The binder covers a largely hydrophobic surface on an Fe/B12 periplasmic-binding domain-containing protein from an Actinomycetota bacterium. Two helical stretches and their adjoining loops form the site, which also presents a tryptophan and several acidic side chains.

Target sequence: MTFYHELDPTYFSVTSSTFIGQVYALLGLANIADEAEGAGSGYPQLSEEYILSQNPDLIFLADTKCCAQNIETVSERNGWNVLSAVSEGKIIELDDDIASRWGPRVVDFLEAIATAVEEMTALETVG

Starting minibinder, 64 residues: MTAKEFFAYLRKNGLYDVLKELIKQLDDEGLRRRILRVIQRQFGLSDEDIEEVYEEVMEDIENQ

This is the structural model for those sequences.
Amino acid sequence: MTFYHELDPTYFSVTSSTFIGQVYALLGLANIADEAEGAGSGYPQLSEEYILSQNPDLIFLADTKCCAQNIETVSERNGWNVLSAVSEGKIIELDDDIASRWGPRVVDFLEAIATAVEEMTALETVG
Amino acid sequence: MTAKEFFAYLRKNGLYDVLKELIKQLDDEGLRRRILRVIQRQFGLSDEDIEEVYEEVMEDIENQ
């Protein structure tokens, strides 16, 4: 199961070498940013073409407060409606602040990821 | 998945120290148990296997 974590609407992301990326890795998720150009920085800027070609199962938005991104704005991006995560509603809006802190909020983050995975599995079984 | 298979996953991906540090930094039994329940559900570990995971990590932390 793959994911794209969005830091901002210009498609900066995180790799599995970062704190945020390690949380996803602890839950067994595959990070599309790990194989992208610029992955060595830990915070590559992904191309739109790359994201679409990878067709991640889940999209996590960490630009909701700073940059007004939400499920609706992502769904309206030109070409993004071909993504299975968009058509199936597997876009998770995160609190931008979770990225900066070890503490109780990381538990909420882990639980949110696990809930999203469980909901995705339930949606597929309904089909 | 067994505790042994989960530890193998962690070791293969360099994640054992990540899990240990997360558990250590929380320093709260309730929060630690919430993380373990998330992992248990995500990987399909039995109650016995997730308890084994927790015991081994805590023993390692205590022996530092």
């Amino acid at each position: 199961m793959t994911f794209y974590h969005e830091l901002d609407p210009t498609y900066f992301s995180v790799t599995s070498s970062t704190f945020i990326g390690q949380v996803y890795a602890l839950l067994g998720l595959a990070n599309i940013a790990d194989e992208a150009e610029g992955a060595g920085s830990g915070y590559p800027q992904l191309s739109e073409e790359y994201i679409l070609s990878q067709n991640p199962d889940l999209i996590f938005l960490a630009d909701t407060k700073c940059c007004a991104q939400n499920i609706e704005t992502v769904s309206e991006r030109n070409g993004w409606n071909v993504l299975s995560a968009v058509s199936e509603g597997k876009i998770i809006e995160l609190d931008d602040d979770i990225a900066s802190r070890w503490g109780p909020r990381v538990v909420d983050f882990l639980e949110a990821i696990a809930t999203a995975v469980e909901e995705m599995t339930a949606l597929e079984t309904v089909g | 998945m067994t505790a042994k298979e989960f530890f193998a996953y962690l070791r293969k991906n360099g994640l054992y120290d990540v899990l240990k540090e997360l558990i250590k930094q929380l320093d709260d039994e309730g929060l630690r148990r919430r993380i373990l329940r998330v992992i248990q559900r995500q990987f399909g570990l039995s109650d016995e296997d997730i308890e084994e995971v927790y015991e081994e990590v805590m023993e390692d932390i205590e022996n530092q």

Initially, the binder's second helix laid Leu15, Val18 and Leu22 across target Gln22, Ala25, Leu26 and Trp102. Its third helix covered target Leu27, Val107 and Leu110, and used Arg34 and Arg41 to pair with the target's acidic residues. All structures and outcomes here are model predictions, so experiments might show different binding effects. Each step was built on and compared with the parent, the best design up to that point.

## Step 1: V18N

V18N weakened predicted binding. In the binder's second helix, Val18 had rested against target Gln22 and Leu26. Asparagine hydrogen bonded to that glutamine and reached target Trp102, but left the leucine. The new bond probably did not repay the cost of putting an amide on a mostly nonpolar patch.

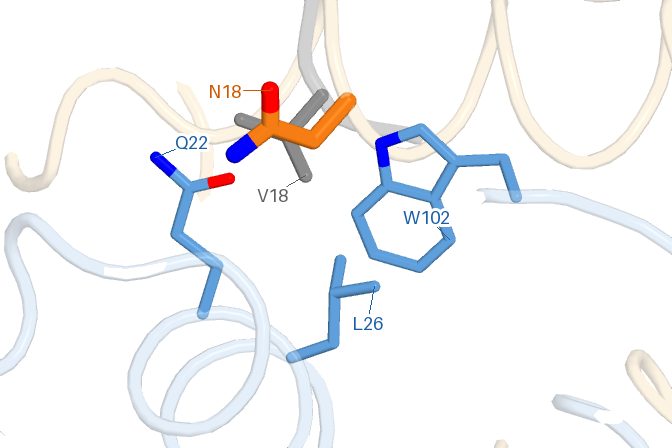
V18N is shown with the old side chain in gray, the new one in orange, and target Gln22, Leu26 and Trp102 in blue. Each close-up shows one of several predicted models, with close polar atoms joined by dashes; a bond that most other predictions lack is treated as absent in the text.

## Step 2: V18I/F43Y

With V18I/F43Y, predicted binding was stronger, and this design became the parent. The larger Ile18 kept valine's partners and added target Phe19. In the third helix, Phe43 had lain against target Leu26, Leu27 and Gly28, whereas tyrosine, with its added hydroxyl, hydrogen bonded to the backbone of target Leu26. Binder Tyr9 lost its bond to target Ala25. Either swap could have supplied the gain.

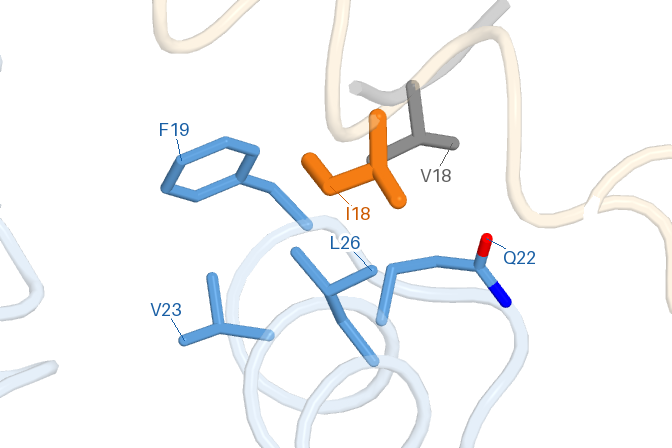
V18I is shown beside target Phe19, Gln22, Val23 and Leu26.

## Step 3: R34N

Predicted binding was weaker after R34N. From the third helix, Arg34 had leaned on target Val107 and formed salt bridges with Asp108 and Glu111. The short, neutral asparagine found no lasting partner, and the binder repositioned. This acidic patch appeared to favor arginine's reach and charge.

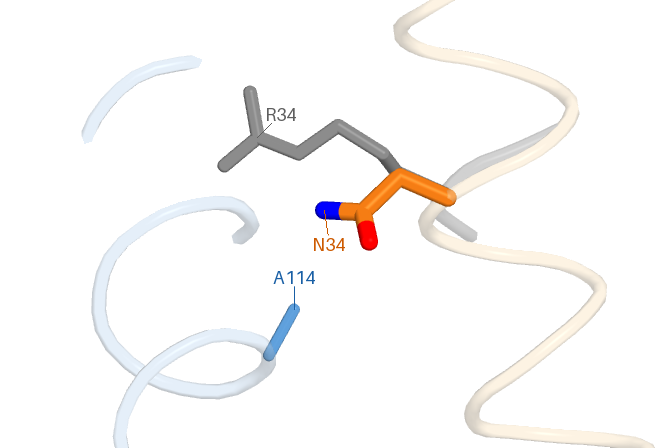
R34N appears near target Ala114, with the old binder laid onto the new pose.

## Step 4: L15Q/I18L/L26V

The combination L15Q/I18L/L26V gave weaker predicted binding. Binder position 15 traded nonpolar contact with target Ala25 and Leu26 for a hydrogen bond to the Ala25 backbone. Leu18 retained isoleucine's partners and added target Val23. In the binder's loop, Val26 only grazed target Val107, which leucine had met firmly. Lost packing at 15 or 26 was a plausible cause.

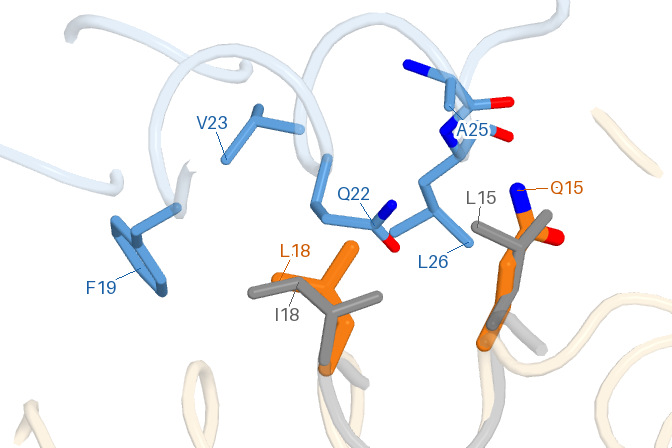
I18L and L15Q are drawn with target Phe19, Gln22, Val23, Ala25 and Leu26.

## Step 5: Q25E/L31F/V38I

Q25E/L31F/V38I left predicted binding about the same and was not kept. The binder settled differently, with Glu25 extending from target Trp102 to Gly103 and Val106. Phe31 left target Pro104 and gained Leu110 and Glu111, the former partners of binder Val38, while Ile38 met target Leu27, Ala114, Val117 and Glu118. Losses elsewhere, including at target Phe19, may have offset the new contacts.

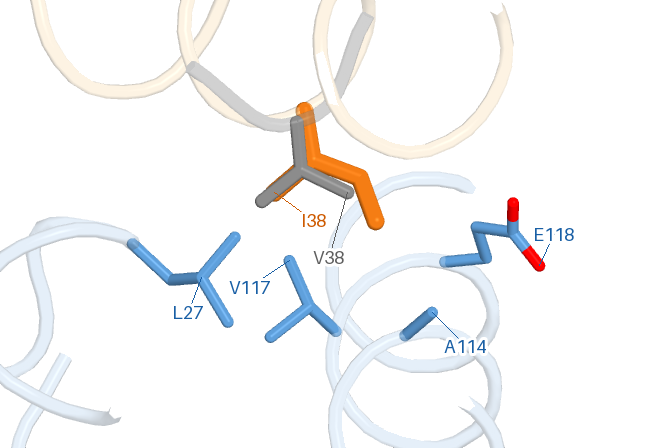
V38I is shown with target Leu27, Ala114, Val117 and Glu118, the old binder overlaid on the new pose.

## Step 6: Q25N

Q25N made no appreciable difference to predicted binding, so the parent stayed. In the second helix, Gln25 had lain against target Trp102, which the shorter asparagine only brushed. That contact apparently contributed little in this design.

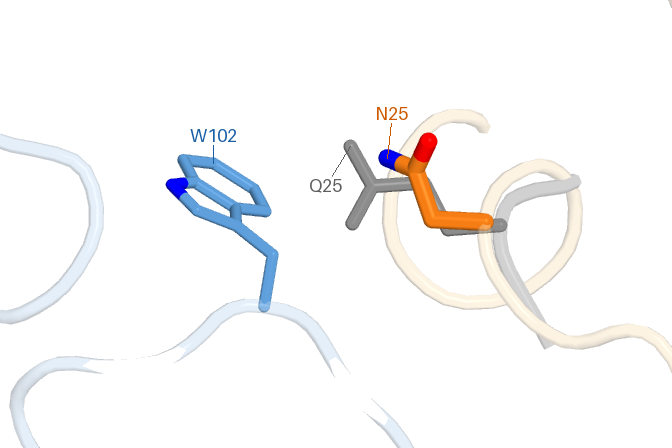
Q25N is drawn beside target Trp102.

## Step 7: L26M

L26M strengthened predicted binding and was carried forward with V18I/F43Y. The binder's loop leucine had sat against target Val107, while methionine made only glancing contact with target Trp102, Gly103 and Val107. Binder Glu21 also gained contact with the tryptophan. A flexible, unbranched side chain may have helped its neighbors settle, but the contacts did not clearly explain the gain.

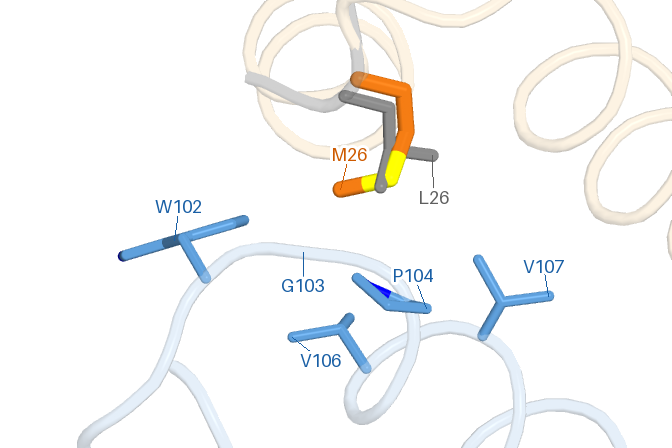
L26M is shown among target Trp102, Gly103, Pro104, Val106 and Val107.

## Step 8: Y43F

The reversion Y43F made predicted binding weaker. Without the hydroxyl, the ring rested on target Leu26 and Leu27 but lost its backbone hydrogen bond. Binder Leu15, Ile18 and Ile39 also let go of target Leu26, although Tyr9 recovered its bond to target Ala25. This isolated tyrosine's benefit and suggested that its hydroxyl helped seat the surrounding side chains.

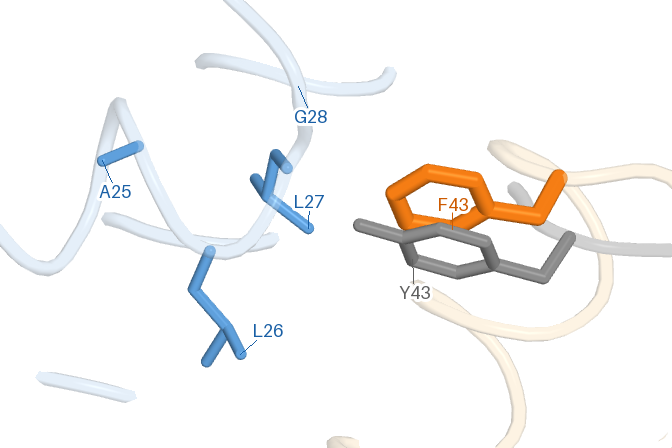
Y43F appears with target Ala25, Leu26, Leu27 and Gly28.

## Step 9: D27E/V38I/Y43F

Predicted binding weakened with D27E/V38I/Y43F. Binder loop position 27 had no persistent target contact before or after, and Ile38 added target Leu27 to valine's partners. Phe43 again exchanged the backbone hydrogen bond for nonpolar contact. Given step 8, that loss was the likeliest cause.

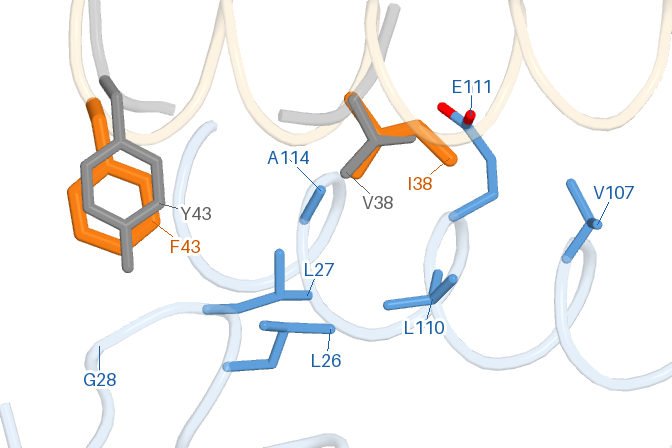
V38I and Y43F are shown with target residues including Leu26, Leu27, Leu110 and Glu111.

## Step 10: F7L/Q42N/Y43F

F7L/Q42N/Y43F produced far weaker predicted binding. Position 7, in the binder's first helix, did not engage the target in either form, and Asn42 preserved glutamine's packing and backbone bond at target Leu27. The Tyr43 bond disappeared, and binder Ile18 and Leu22 left target Phe19. Losing the hydroxyl probably contributed, though the size of the drop remained unexplained.

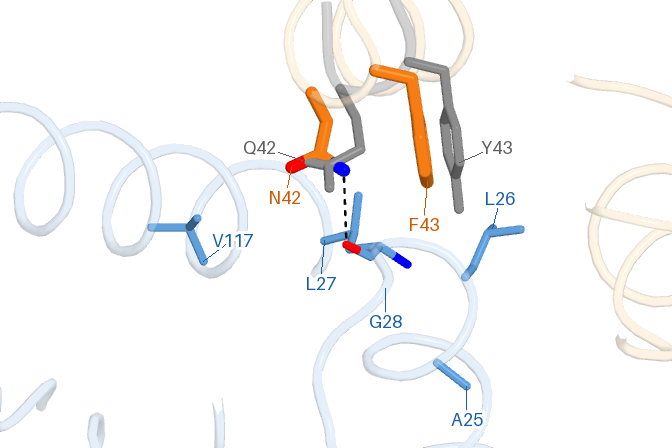
Q42N and Y43F are drawn with target Ala25, Leu26, Leu27, Gly28 and Val117.

## Step 11: V38I/V57A

The V38I/V57A variant was predicted to bind more weakly. Ile38 touched target Leu110 and Glu111 just as valine had, and position 57, in the binder's fourth helix, stayed out of the interface. The contacts offered no clear reason, although the smaller alanine might have loosened the binder's own fold.

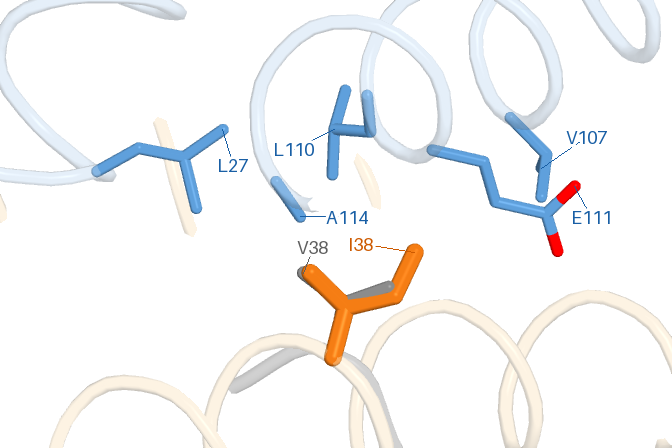
V38I appears beside target Leu27, Val107, Leu110, Glu111 and Ala114.

## Step 12: L31V

Weaker predicted binding followed L31V. Early in the third helix, Leu31 had covered target Pro104 and Val107, whereas valine met target Glu111 instead. The shorter side chain probably could not reach the same hydrophobic surface.

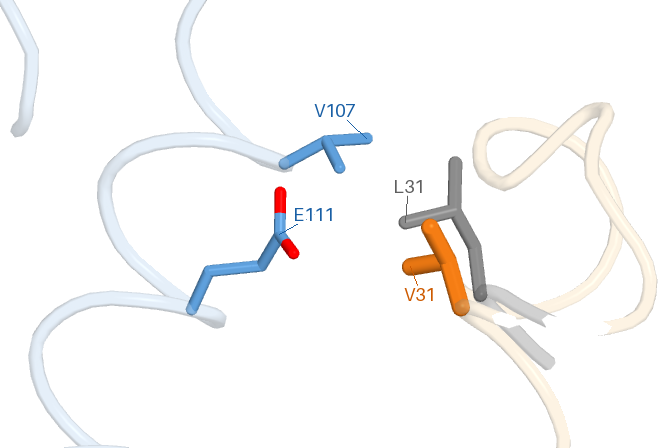
L31V is shown with target Val107 and Glu111, the old binder superimposed on the new pose.

## Step 13: G14T/I18Q

G14T/I18Q weakened predicted binding sharply. In a binder loop, Gly14 had skimmed target Gln22, and threonine held no regular contact. Gln18 stayed against target Gln22 and Leu26, but both it and binder Leu22 lost target Phe19. As in step 1, an amide seemed poorly suited to position 18, though replacing glycine could also have strained the loop.

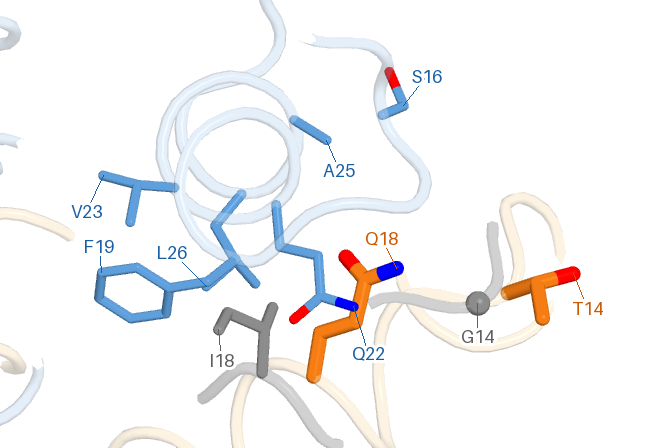
I18Q and G14T are drawn with target residues including Phe19, Gln22 and Leu26.

## Step 14: L15V/E21G/L31N

For L15V/E21G/L31N, predicted binding was weaker than the parent's. Val15 kept target Ala25 but lost Leu26, Gly21 gave up glutamate's contact with target Trp102, and Asn31 scarcely reached target Pro104 and Val107. Every swap thinned the interface, and glycine may also have destabilized the second helix, so no single cause stood out.

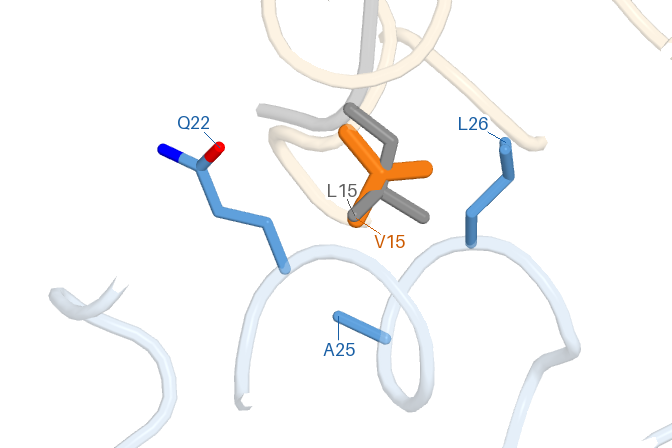
L15V is shown beside target Gln22, Ala25 and Leu26.

## Step 15: L10F/R34K

L10F/R34K led to weaker predicted binding. In the first helix, Phe10 was as marginal to target Leu26 as leucine had been. Lys34 stayed against target Val107 but lost the salt bridges to Asp108 and Glu111. Positive charge alone may not replace arginine's broad guanidinium group, although this swap was not tested by itself.

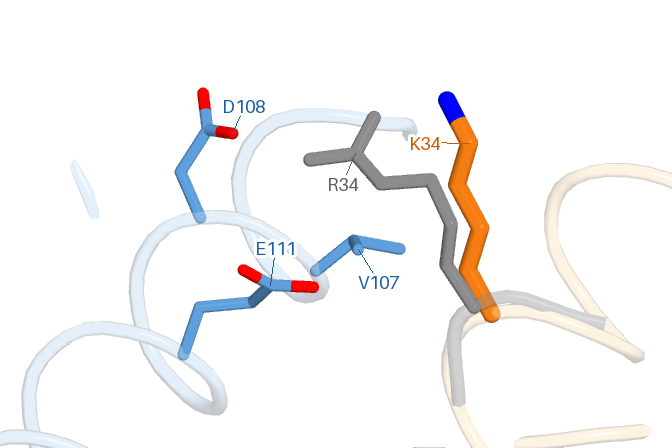
R34K appears with target Val107, Asp108 and Glu111.

## Step 16: G14T/R34Y

Binding was predicted to be weaker with G14T/R34Y. Thr14, like glycine, only brushed target Gln22. Tyr34 lay against target Ala114 and Glu118 in a changed binding arrangement, without arginine's salt bridges. Their loss was again a reasonable explanation, with a possible added cost from the loop swap.

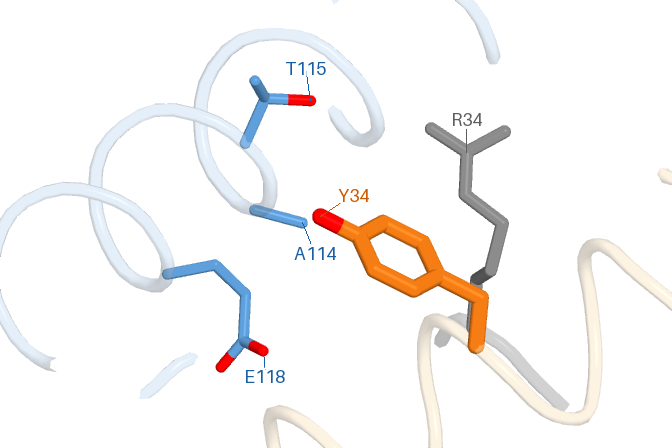
R34Y is drawn with target Ala114, Thr115 and Glu118, the old binder laid onto the new pose.

## Step 17: L10F/L19A/I35E

Predicted binding was far weaker for L10F/L19A/I35E. The variant could not be placed reliably, leaving its contacts unknown. In the parent, Leu19 had pressed against target Leu26, Leu10 had grazed it, and Ile35 had covered target Val107 and Leu110. Shrinking Leu19 or placing a charge on that nonpolar surface could each have disrupted the interface.

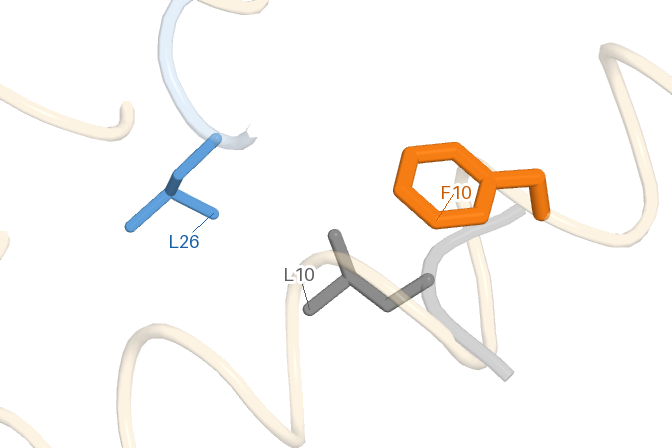
L10F is shown near target Leu26, with the variant laid onto the earlier design's pose.

## Step 18: F7L/V38I/Q42N

F7L/V38I/Q42N gave stronger predicted binding, and all three swaps passed into the parent. Position 38 moved from target Leu110 and Glu111 to the nonpolar Leu27, Ala114 and Val117. Asn42 kept the backbone bond to target Leu27 without glutamine's packing, and Leu7 remained outside the interface. Binder Leu22 left target Phe19 and gained Trp102 and Leu110.

A shorter residue at 42 may have made room for isoleucine one helical turn away. Each swap had also appeared in a design with weaker predicted binding, so none could be credited alone.

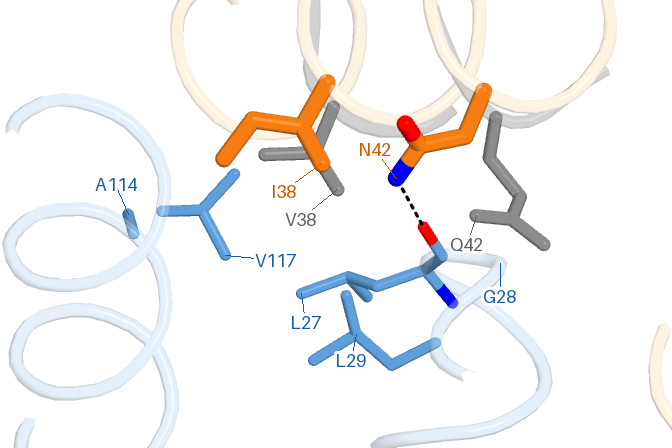
V38I and Q42N appear with target Leu27, Gly28, Leu29, Ala114 and Val117, the old binder overlaid on the new pose.

## Step 19: M26V

M26V weakened predicted binding and was dropped. In this parent, Met26 reached from its loop to target Leu110. Valine only skirted target Gly103, Pro104, Val106 and Val107, and as the binder moved, its Glu21 lost target Trp102. Together with steps 4 and 7, this suggested a preference for length and flexibility here.

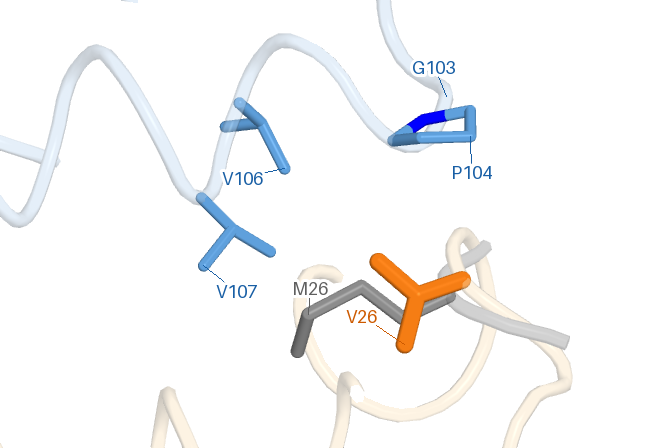
M26V is shown with target Gly103, Pro104, Val106 and Val107, the old binder superimposed on the new pose.

## The resulting design

The best design came from step 18 and carried F7L/V18I/L26M/V38I/Q42N/F43Y. Its predicted binding was far stronger than that of the starting design, and its interface was modelled with confidence.

Final sequence: MTAKEFLAYLRKNGLYDILKELIKQMDDEGLRRRILRIIQRNYGLSDEDIEEVYEEVMEDIENQ

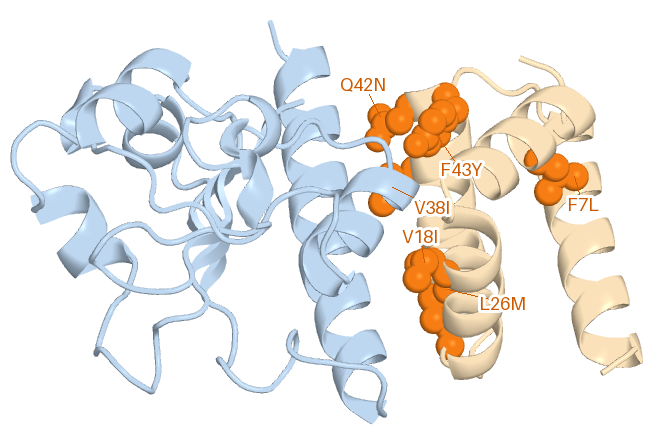
The whole final complex is shown with the target in pale blue, the binder in pale orange and the side chains that differ from the start as orange spheres.

The predictions favored a hydrophobic binder face, with Leu15, Leu19 and Ile39 around target Leu26, Leu22 against target Trp102, Val106 and Leu110, and Ile35 against target Leu27 and Leu110. They favored a nonpolar residue such as isoleucine at binder position 18, methionine at 26, and leucine over valine at 31. Ile38 was part of an improvement only alongside Leu7 and Asn42, so those swaps are best tried together.

Among polar contacts, the predictions favored arginine at binder position 34 and tyrosine at 43, even as their partners changed. In the final complex, Arg34 paired with target Glu111 and Glu118 and hydrogen bonded to Thr115, while Tyr43 and Asn42 bonded to the target backbone at Ala25 and Leu27, respectively. Binder position 25 tolerated change. The swaps to avoid, on these predictions, were amides at 18, valine at 26 or 31, replacement of Arg34 and removal of the Tyr43 hydroxyl, along with combinations that shrank the hydrophobic face or put a charge into it.